Target, ribosomal RNA large subunit methyltransferase E from Gammaproteobacteria: MSGRRQGSGRRWVERQRRDIYVRQAHEKGYRSRAVFKLIELDRRNVLFRPGQCVVDLGAAPGGWSQYAAERVGRSGLVVAVDVTPMDPIPGVEIVEVDITRTESGELIRRHLQDRQVDLVISDMAPRMSGVVSRDQALALELAEAALKVAGCLLTHHGTLLVKVFEGETTTTFRDQVQECFERYVSRKPAASRSESRERYVIATNPLTDSSNGSKLQ

Starting minibinder, 71 residues: MELTNDEILEIIFDLLWQFFNYIRKLPPDSEETKKLKKIFYKLFEAYIKLHKIFNGEDDGGDGDDDNDDEN

Structure prediction before any mutation:
């Protein structure tokens, strides 16, 4: 009756291999989906142009920065910012900075080669706890940090692309953006999972200090 | 063995991802690369529509129900 032992051992090994495959497929899916979301946003909104200077906040593992570098070309500049170390990416300047700190804008500026920033992009999200109000508050904090850095760095023609989560904090963030930018739109990429509340805010043409709207710094 | 809607989407997504990365390795300014990019983007648009259909979204509203009018 060796078949029962053999079948039992085979079933155990097959389950271990399946578990590894599922984990690897989930990791691959998350990274490639992030890039496809940016491709869709770029095609619908014309985010990238050759020669632009782009700052990618929360850039690790680097898929957005890689795509940005391909779009802006050799005459452009991409600065990838994250607290997490990243592998080198051709054409990308990598900076280890915590953007929630007050001095983050100035630290990033040191890597801009005196260029004015055309585009700030952010796909930052909190580690989801499952408690909706906590997750919404943390997501707002990350979006506000991105908004502050963008206000410090963007030229007058610049654009901010930032991930947000639709819910109780949506109106608060929209009001903050509209105080700082001439235009505000909100997009949900088709590549986003349908159950996700994520959306992407595209804010264009920062208001100057001489206007009624003030930039936060 | 029959594929589920999710498995079909995953297969197509993986093939699109492989095709995208294949194009990234080509000379970026060649006419062949430009033609392949156009084909990729047509396939990408088709995948997005299929994804909406399989997830029960109205395929006629995929571009018309934007929230971008909040300004």
């Amino acid at each position: 009756m060796s078949g029962r032992r053999q079948g039992s051992g085979r079933r155990w090994v097959e389950r271990q291999r399946r578990d590894i495959y599922v984990r690897q497929a989930h990791e691959k899916g998350y990274r490639s989906r992030a890039v496809f979301k940016l491709i869709e946003l770029d095609r619908r909104n014309v985010l990238f142009r050759p020669g632009q200077c782009v700052v990618d906040l929360g850039a690790a593992p680097g898929g957005w920065s890689q795509y940005a570098a391909e779009r802006v070309g050799r005459s452009g500049l991409v600065v990838a910012v994250d607290v997490t170390p990243m592998d080198p990416i051709p054409g990308v300047e990598i900076v280890e900075v915590d953007i929630t700190r007050t001095e983050s804008g100035e630290l990033i500026r040191r890597h801009l080669q005196d260029r004015q920033v055309d585009l700030v992009i952010s796909d930052m999200a909190p580690r989801m706890s499952g408690v909706v109000s906590r997750d919404q508050a943390l997501a707002l904090e990350l979006a506000e940090a991105a908004l502050k850095v963008a206000g410090c760095l963007l030229t007058h023609h610049g654009t901010l692309l930032v991930k947000v989560f639709e819910g109780e904090t949506t109106t608060t963030f929209r009001d903050q953006v509209q105080e700082c930018f001439e235009r505000y739109v909100s997009r949900k990429p088709a590549a986003s999972r349908s159950e996700s509340r994520e959306r992407y805010v595209i804010a264009t043409n920062p208001l100057t200090d001489s206007s009624n709207g003030s930039k936060l710094q | 063995m029959e594929l589920t809607n999710d498995e079909i989407l995953e297969i197509i997504f993986d093939l699109l991802w492989q095709f995208f990365n294949y194009i990234r390795k080509l000379p970026p300014d060649s006419e062949e690369t430009k033609k392949l990019k156009k084909i990729f983007y047509k396939l990408f648009e088709a995948y997005i529509k299929l994804h909406k259909i399989f997830n029960g979204e109205d395929d006629g509203g995929d571009g018309d129900d934007d929230n971008d009018d909040e300004n």

The site centred on a target helix presenting nonpolar Phe36 and Ile39 among charged Arg33, Glu40, Arg43 and Arg44. Target loops around Tyr30 and Ala190 bordered it. The binder laid two helices across this surface, and its acidic tail reached the target strand bearing Arg187. All structures and binding effects here were inferred by computation, not observed.

## Variant 1: F44S/H51N

Binder Phe44, on helix 2, rested against target Phe36, Ile39 and Glu40, while binder His51 grazed target Ala190 and Ser192. Placed in the starting design, F44S/H51N shifted predicted binding very unfavorably. No reliable pose emerged. Losing the large nonpolar ring was a plausible cause, though the swaps were not separated.

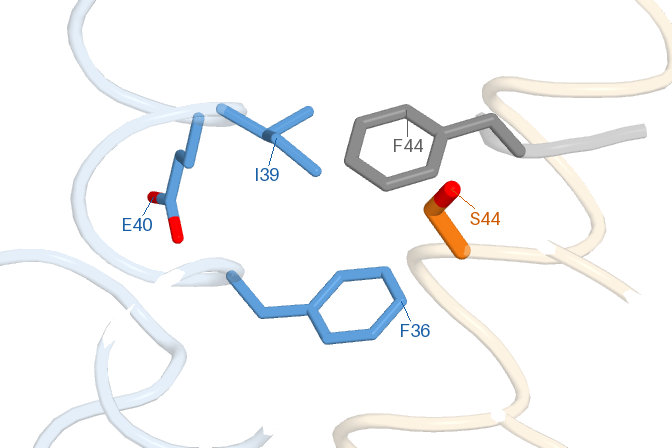
F44S is shown with the old side chain gray, the new one orange, and target Phe36, Ile39 and Glu40 blue. These views use one predicted model apiece and draw its polar contacts as dashes; a bond that most other predictions lack is treated as absent in the text.

## Variant 2: F44Y

F44Y kept the ring that met target Phe36, Ile39 and Glu40 and added a hydroxyl. Binding was predicted to deteriorate sharply. The binder's placement was uncertain, but the hydroxyl may have lacked room or a hydrogen-bonding partner.

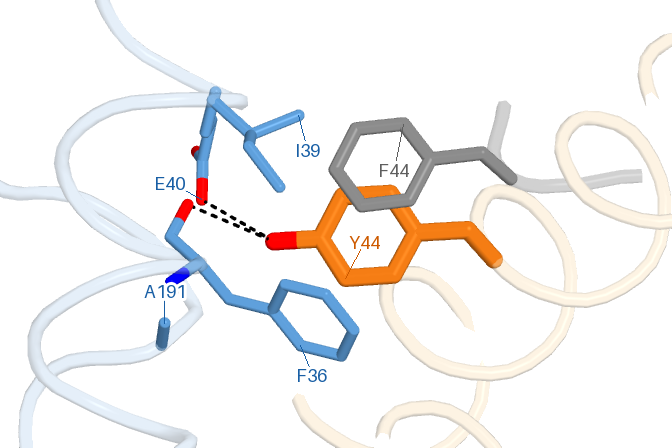
F44Y is shown with target Phe36, Ile39, Glu40 and Ala191.

## Variant 3: F44D

F44D replaced the same ring with a short acid. This binder was expected to bind far more weakly than the start, and it had no dependable pose. Repulsion from target Glu40 was possible, but the simplest inference across serine, tyrosine and aspartate was that this patch preferred a wholly nonpolar side chain.

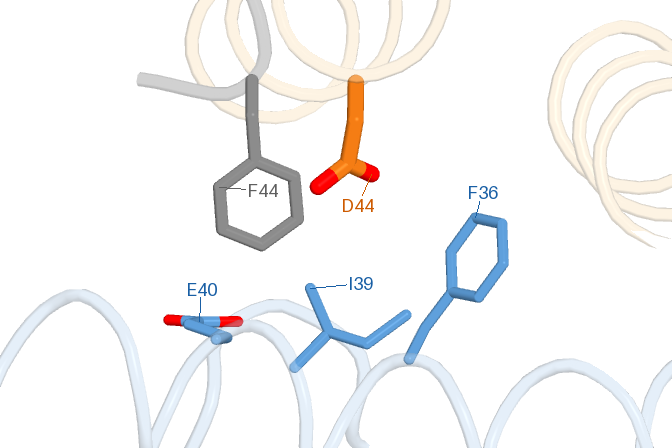
F44D is shown with target Phe36, Ile39 and Glu40.

## Variant 4: E10D/Y41F/N71E

Binder Glu10 formed a salt bridge with target Arg33, binder Tyr41 lay against target Ile39 and Arg43, and the binder's Asn71 had no lasting partner. E10D/Y41F/N71E amounted to a loss for modelled binding. The new contacts could not be trusted. The shorter aspartate might have struggled to reach target Arg33, but any of the swaps could have contributed.

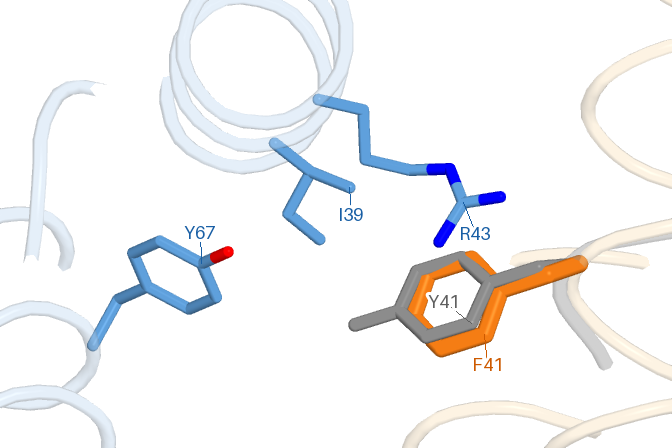
Y41F is shown with target Ile39, Arg43 and Tyr67.

## Variant 5: Y41E/E57I

Y41E/E57I exchanged the ring beside target Ile39 and Arg43 for an acid, and replaced a binder loop glutamate that skimmed target Ser194. The pair shifted computed binding unfavorably and left the pose unresolved. A carboxylate may have suited target Ile39 poorly, despite the nearby arginine. The start remained the working design.

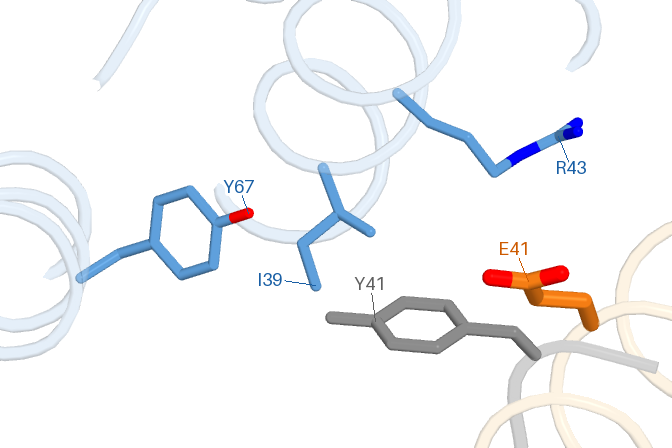
Y41E is shown with target Ile39, Arg43 and Tyr67.

## Variant 6: Y47W

Binder Tyr47, on helix 2, only brushed target Arg33. For Y47W, predicted binding improved. Trp47 settled against target Ala190 and Ala191, whose small side chains probably let the broad indole lie close to the loop. The pose moved: binder Phe20 gained target Val35 and Phe36, while binder Lys52 left target Ala190. Y47W was carried forward.

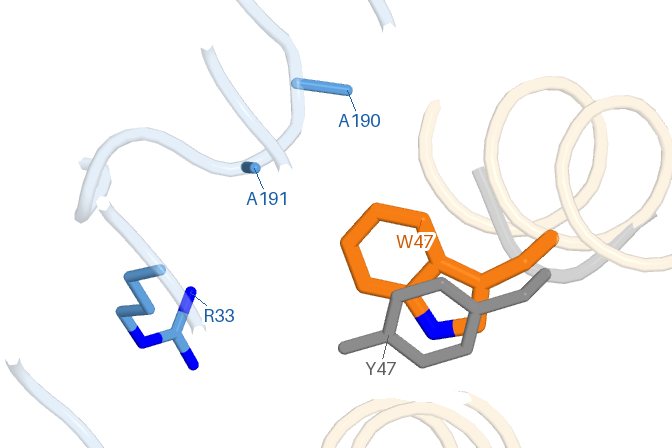
Y47W is shown with target Arg33, Ala190 and Ala191.

## Variant 7: F13Y/F20V/K52R

On binder helix 1, Phe13 touched target Ser32, Arg33 and Phe36, and Phe20 touched target Val35, Phe36 and Ile39. Binder Lys52 sat near the like charge of target Arg44. F13Y/F20V/K52R was predicted to bind more strongly than the working design, and replaced it.

Binder Tyr13 kept target Phe36, binder Val20 met target Tyr30 and Phe36, and binder Arg52 still faced target Arg44. In a shifted pose, binder Asp14 paired with target Arg33 and binder Trp17 reached target Tyr30 and Arg33, although binder Glu45 lost its bridge to target Arg44. Reseating helix 1 may have supplied the gain, but no single swap could be credited.

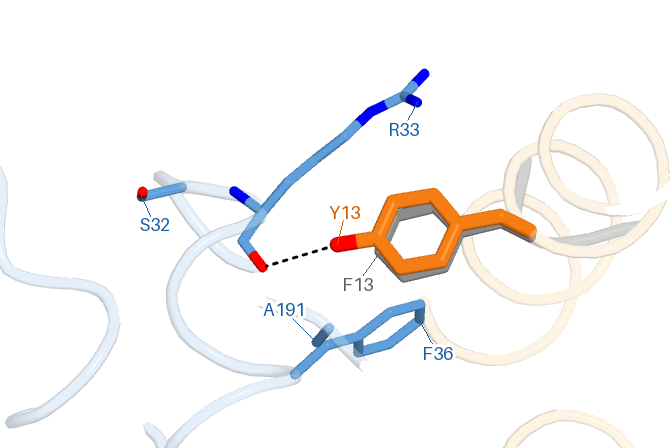
F13Y is shown with target Ser32, Arg33, Phe36 and Ala191.

## Variant 8: D64A

Asp64, in the binder's tail, bridged to target Arg44 and leaned on target Arg187. D64A was essentially a non-event for predicted binding and was not kept. Alanine held no persistent contact, suggesting that this salt bridge, from a probably mobile tail, had added little.

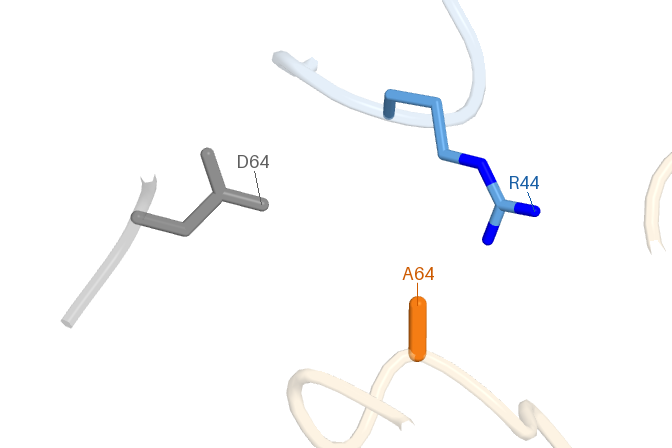
D64A is shown with target Arg44, the old binder overlaid on the new pose.

## Variant 9: E2A/H51Y

Binder Glu2 had no regular partner, while binder His51 lay against target Ala190 and hydrogen-bonded to its backbone. E2A/H51Y left modelled binding about where it was. Binder Ala2 stayed free, and Tyr51 contacted target Ala190, Arg193 and Ser194, bonding to the backbone of the last. Binder Glu10 also paired with target Arg193. The added contacts did not explain the flat result, and the variant was set aside.

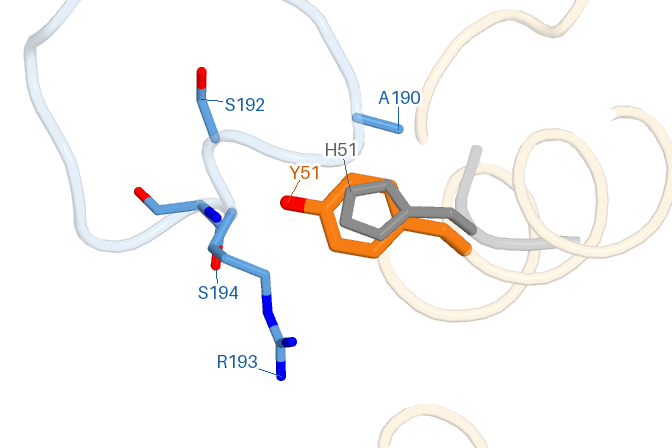
H51Y is shown with target Ala190, Ser192, Arg193 and Ser194.

## Variant 10: D14W/N67Y/E70W

Binder Asp14 bridged to target Arg33. In the binder's tail, Asn67 grazed target Tyr184 and Glu70 was unengaged. For D14W/N67Y/E70W, computed binding deteriorated greatly, with no credible pose. Trading a salt bridge for a bulky ring was a likely cause, though the tail swaps could not be excluded.

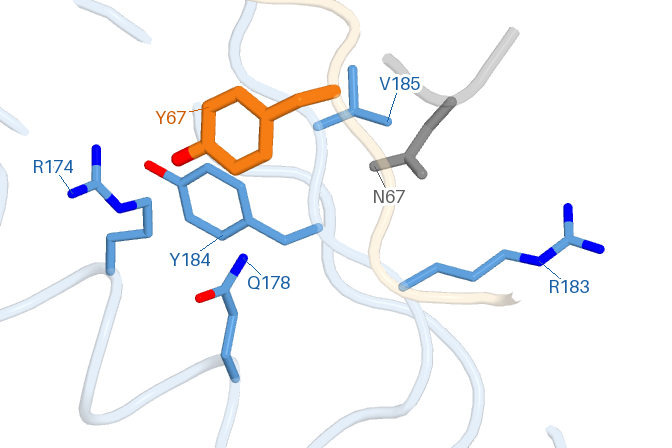
N67Y is shown with target Gln178, Arg183, Tyr184 and Val185, the variant overlaid on the earlier pose.

## Variant 11: Y13W

Binder Tyr13 rested on target Phe36. With Y13W, the binder was expected to bind far more weakly than the working design, and could not be placed reliably. The indole was probably too large for this position.

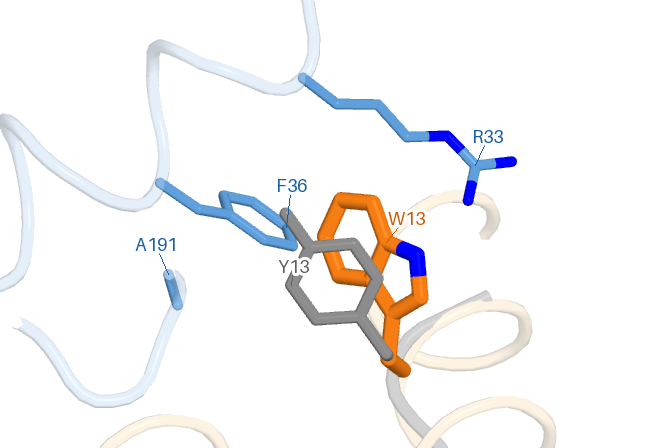
Y13W is shown with target Arg33, Phe36 and Ala191, the variant overlaid on the earlier pose.

## Variant 12: Y13F/V20I

Binder Tyr13 and Val20 both touched target Phe36, and the valine also met target Tyr30. Y13F/V20I was a gain for predicted binding and became the working design. Binder Phe13 contacted target Arg33, Phe36 and Ala191, and binder Ile20 lay on target Tyr30. Binder Arg24 lost contact with target Lys28 and Gln66. Shedding a hydroxyl and enlarging the valine may together have improved the nonpolar fit.

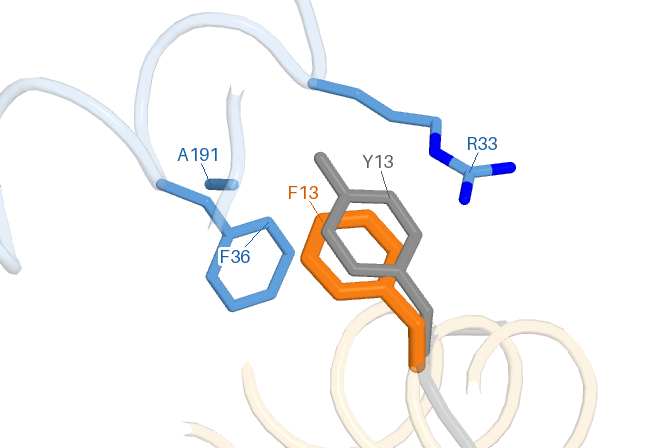
Y13F is shown with target Arg33, Phe36 and Ala191.

## Variant 13: F13Y/N67Q

Binder Phe13 sat among target Arg33, Phe36 and Ala191, while binder Asn67 had no stable contact. F13Y/N67Q shifted predicted binding unfavorably and was dropped. Binder Tyr13 kept target Phe36 and Ala191 and hydrogen-bonded to the target's Arg33 backbone, while binder Gln67 skimmed target Ser186 and Arg187. Binder Trp17 and Ile20 gained target Val35 and Phe36, respectively. These contacts did not explain the loss. Perhaps burying the hydroxyl carried a cost that accompanying swaps had masked in variant 7.

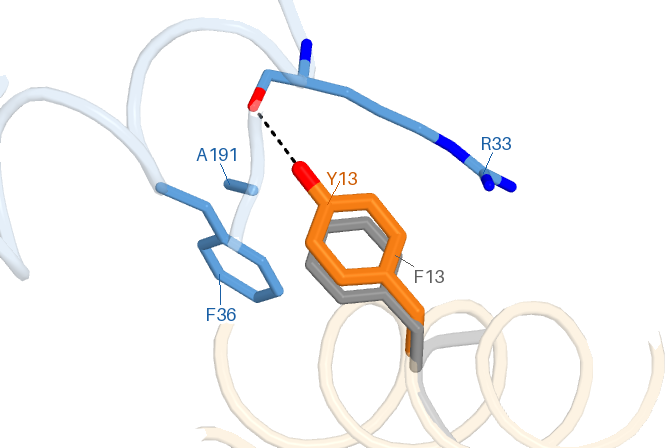
F13Y is shown with target Arg33, Phe36 and Ala191.

## Variant 14: R24K/Y41L

Binder Arg24 touched target Gly29 and Tyr30, bridged to target Glu70 and hydrogen-bonded to the target's Ala25 backbone. Binder Tyr41 lay against target Ile39 and Arg43. For R24K/Y41L, modelled binding improved, and both swaps were kept. Binder Lys24 retained all but the backbone bond, while Leu41 only brushed the tyrosine's former partners. The sparser contacts offered no clear reason for the gain.

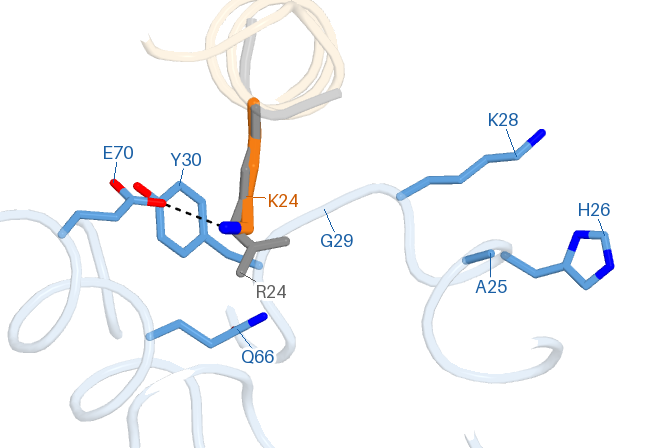
R24K is shown with target Ala25, Gly29, Tyr30 and Glu70.

## Variant 15: N21Q/L41I/D68L

Binder Asn21 touched target Gly29 and bonded to the target's Tyr30 backbone. Binder Leu41 grazed target Ile39 and Arg43, and binder Asp68 met target Val185 and bridged to target Arg187. N21Q/L41I/D68L was predicted to bind far more weakly than the working design.

Binder Gln21 disengaged, Ile41 leaned on target Arg43, and Leu68 moved to target Arg183. The shifted pose added some packing, but binder Asp14 and Trp17 both lost target Arg33, and Trp17 also lost target Tyr30. The missing polar anchors may have let the binder slide.

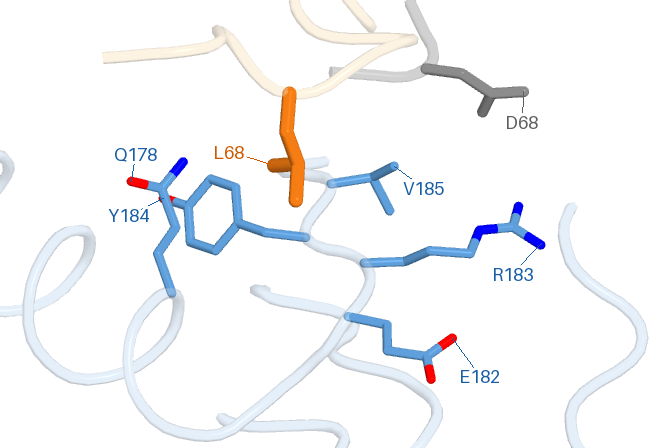
D68L is shown with target Arg183, Tyr184 and Val185, the old binder overlaid on the new pose.

## The final design

Variant 14 was the best overall, with predicted binding far better than the start, from which it differed by F20I/R24K/Y41L/Y47W/K52R.

Final sequence: MELTNDEILEIIFDLLWQFINYIKKLPPDSEETKKLKKIFLKLFEAWIKLHRIFNGEDDGGDGDDDNDDEN

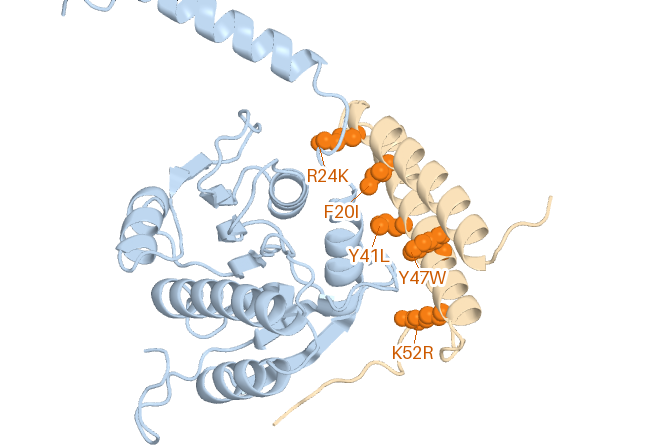
The final complex is shown with the target pale blue, the binder pale orange, and side chains differing from the start as orange spheres.

## What this target wants

The predictions favored a nonpolar cover over target Phe36, built from binder Phe13, Leu16, Trp17, Ile20, Phe40 and Phe44. Single swaps gave the firmest lessons: phenylalanine over tyrosine or aspartate at binder position 44, tryptophan at 47 against target Ala190 and Ala191, and no tryptophan at 13. Combined swaps more tentatively favored phenylalanine at 13, a branched aliphatic residue at 20, and Lys24 with Leu41.

Around that core, the favored designs kept acids at binder positions 10 and 14 for target Arg33, Asn21 for the target's Tyr30 backbone, a positive charge at 24 for target Glu70, and Asp68 for target Arg187. Combinations that shortened binder Glu10, put an acid at 41, or removed these polar anchors were predicted to weaken binding.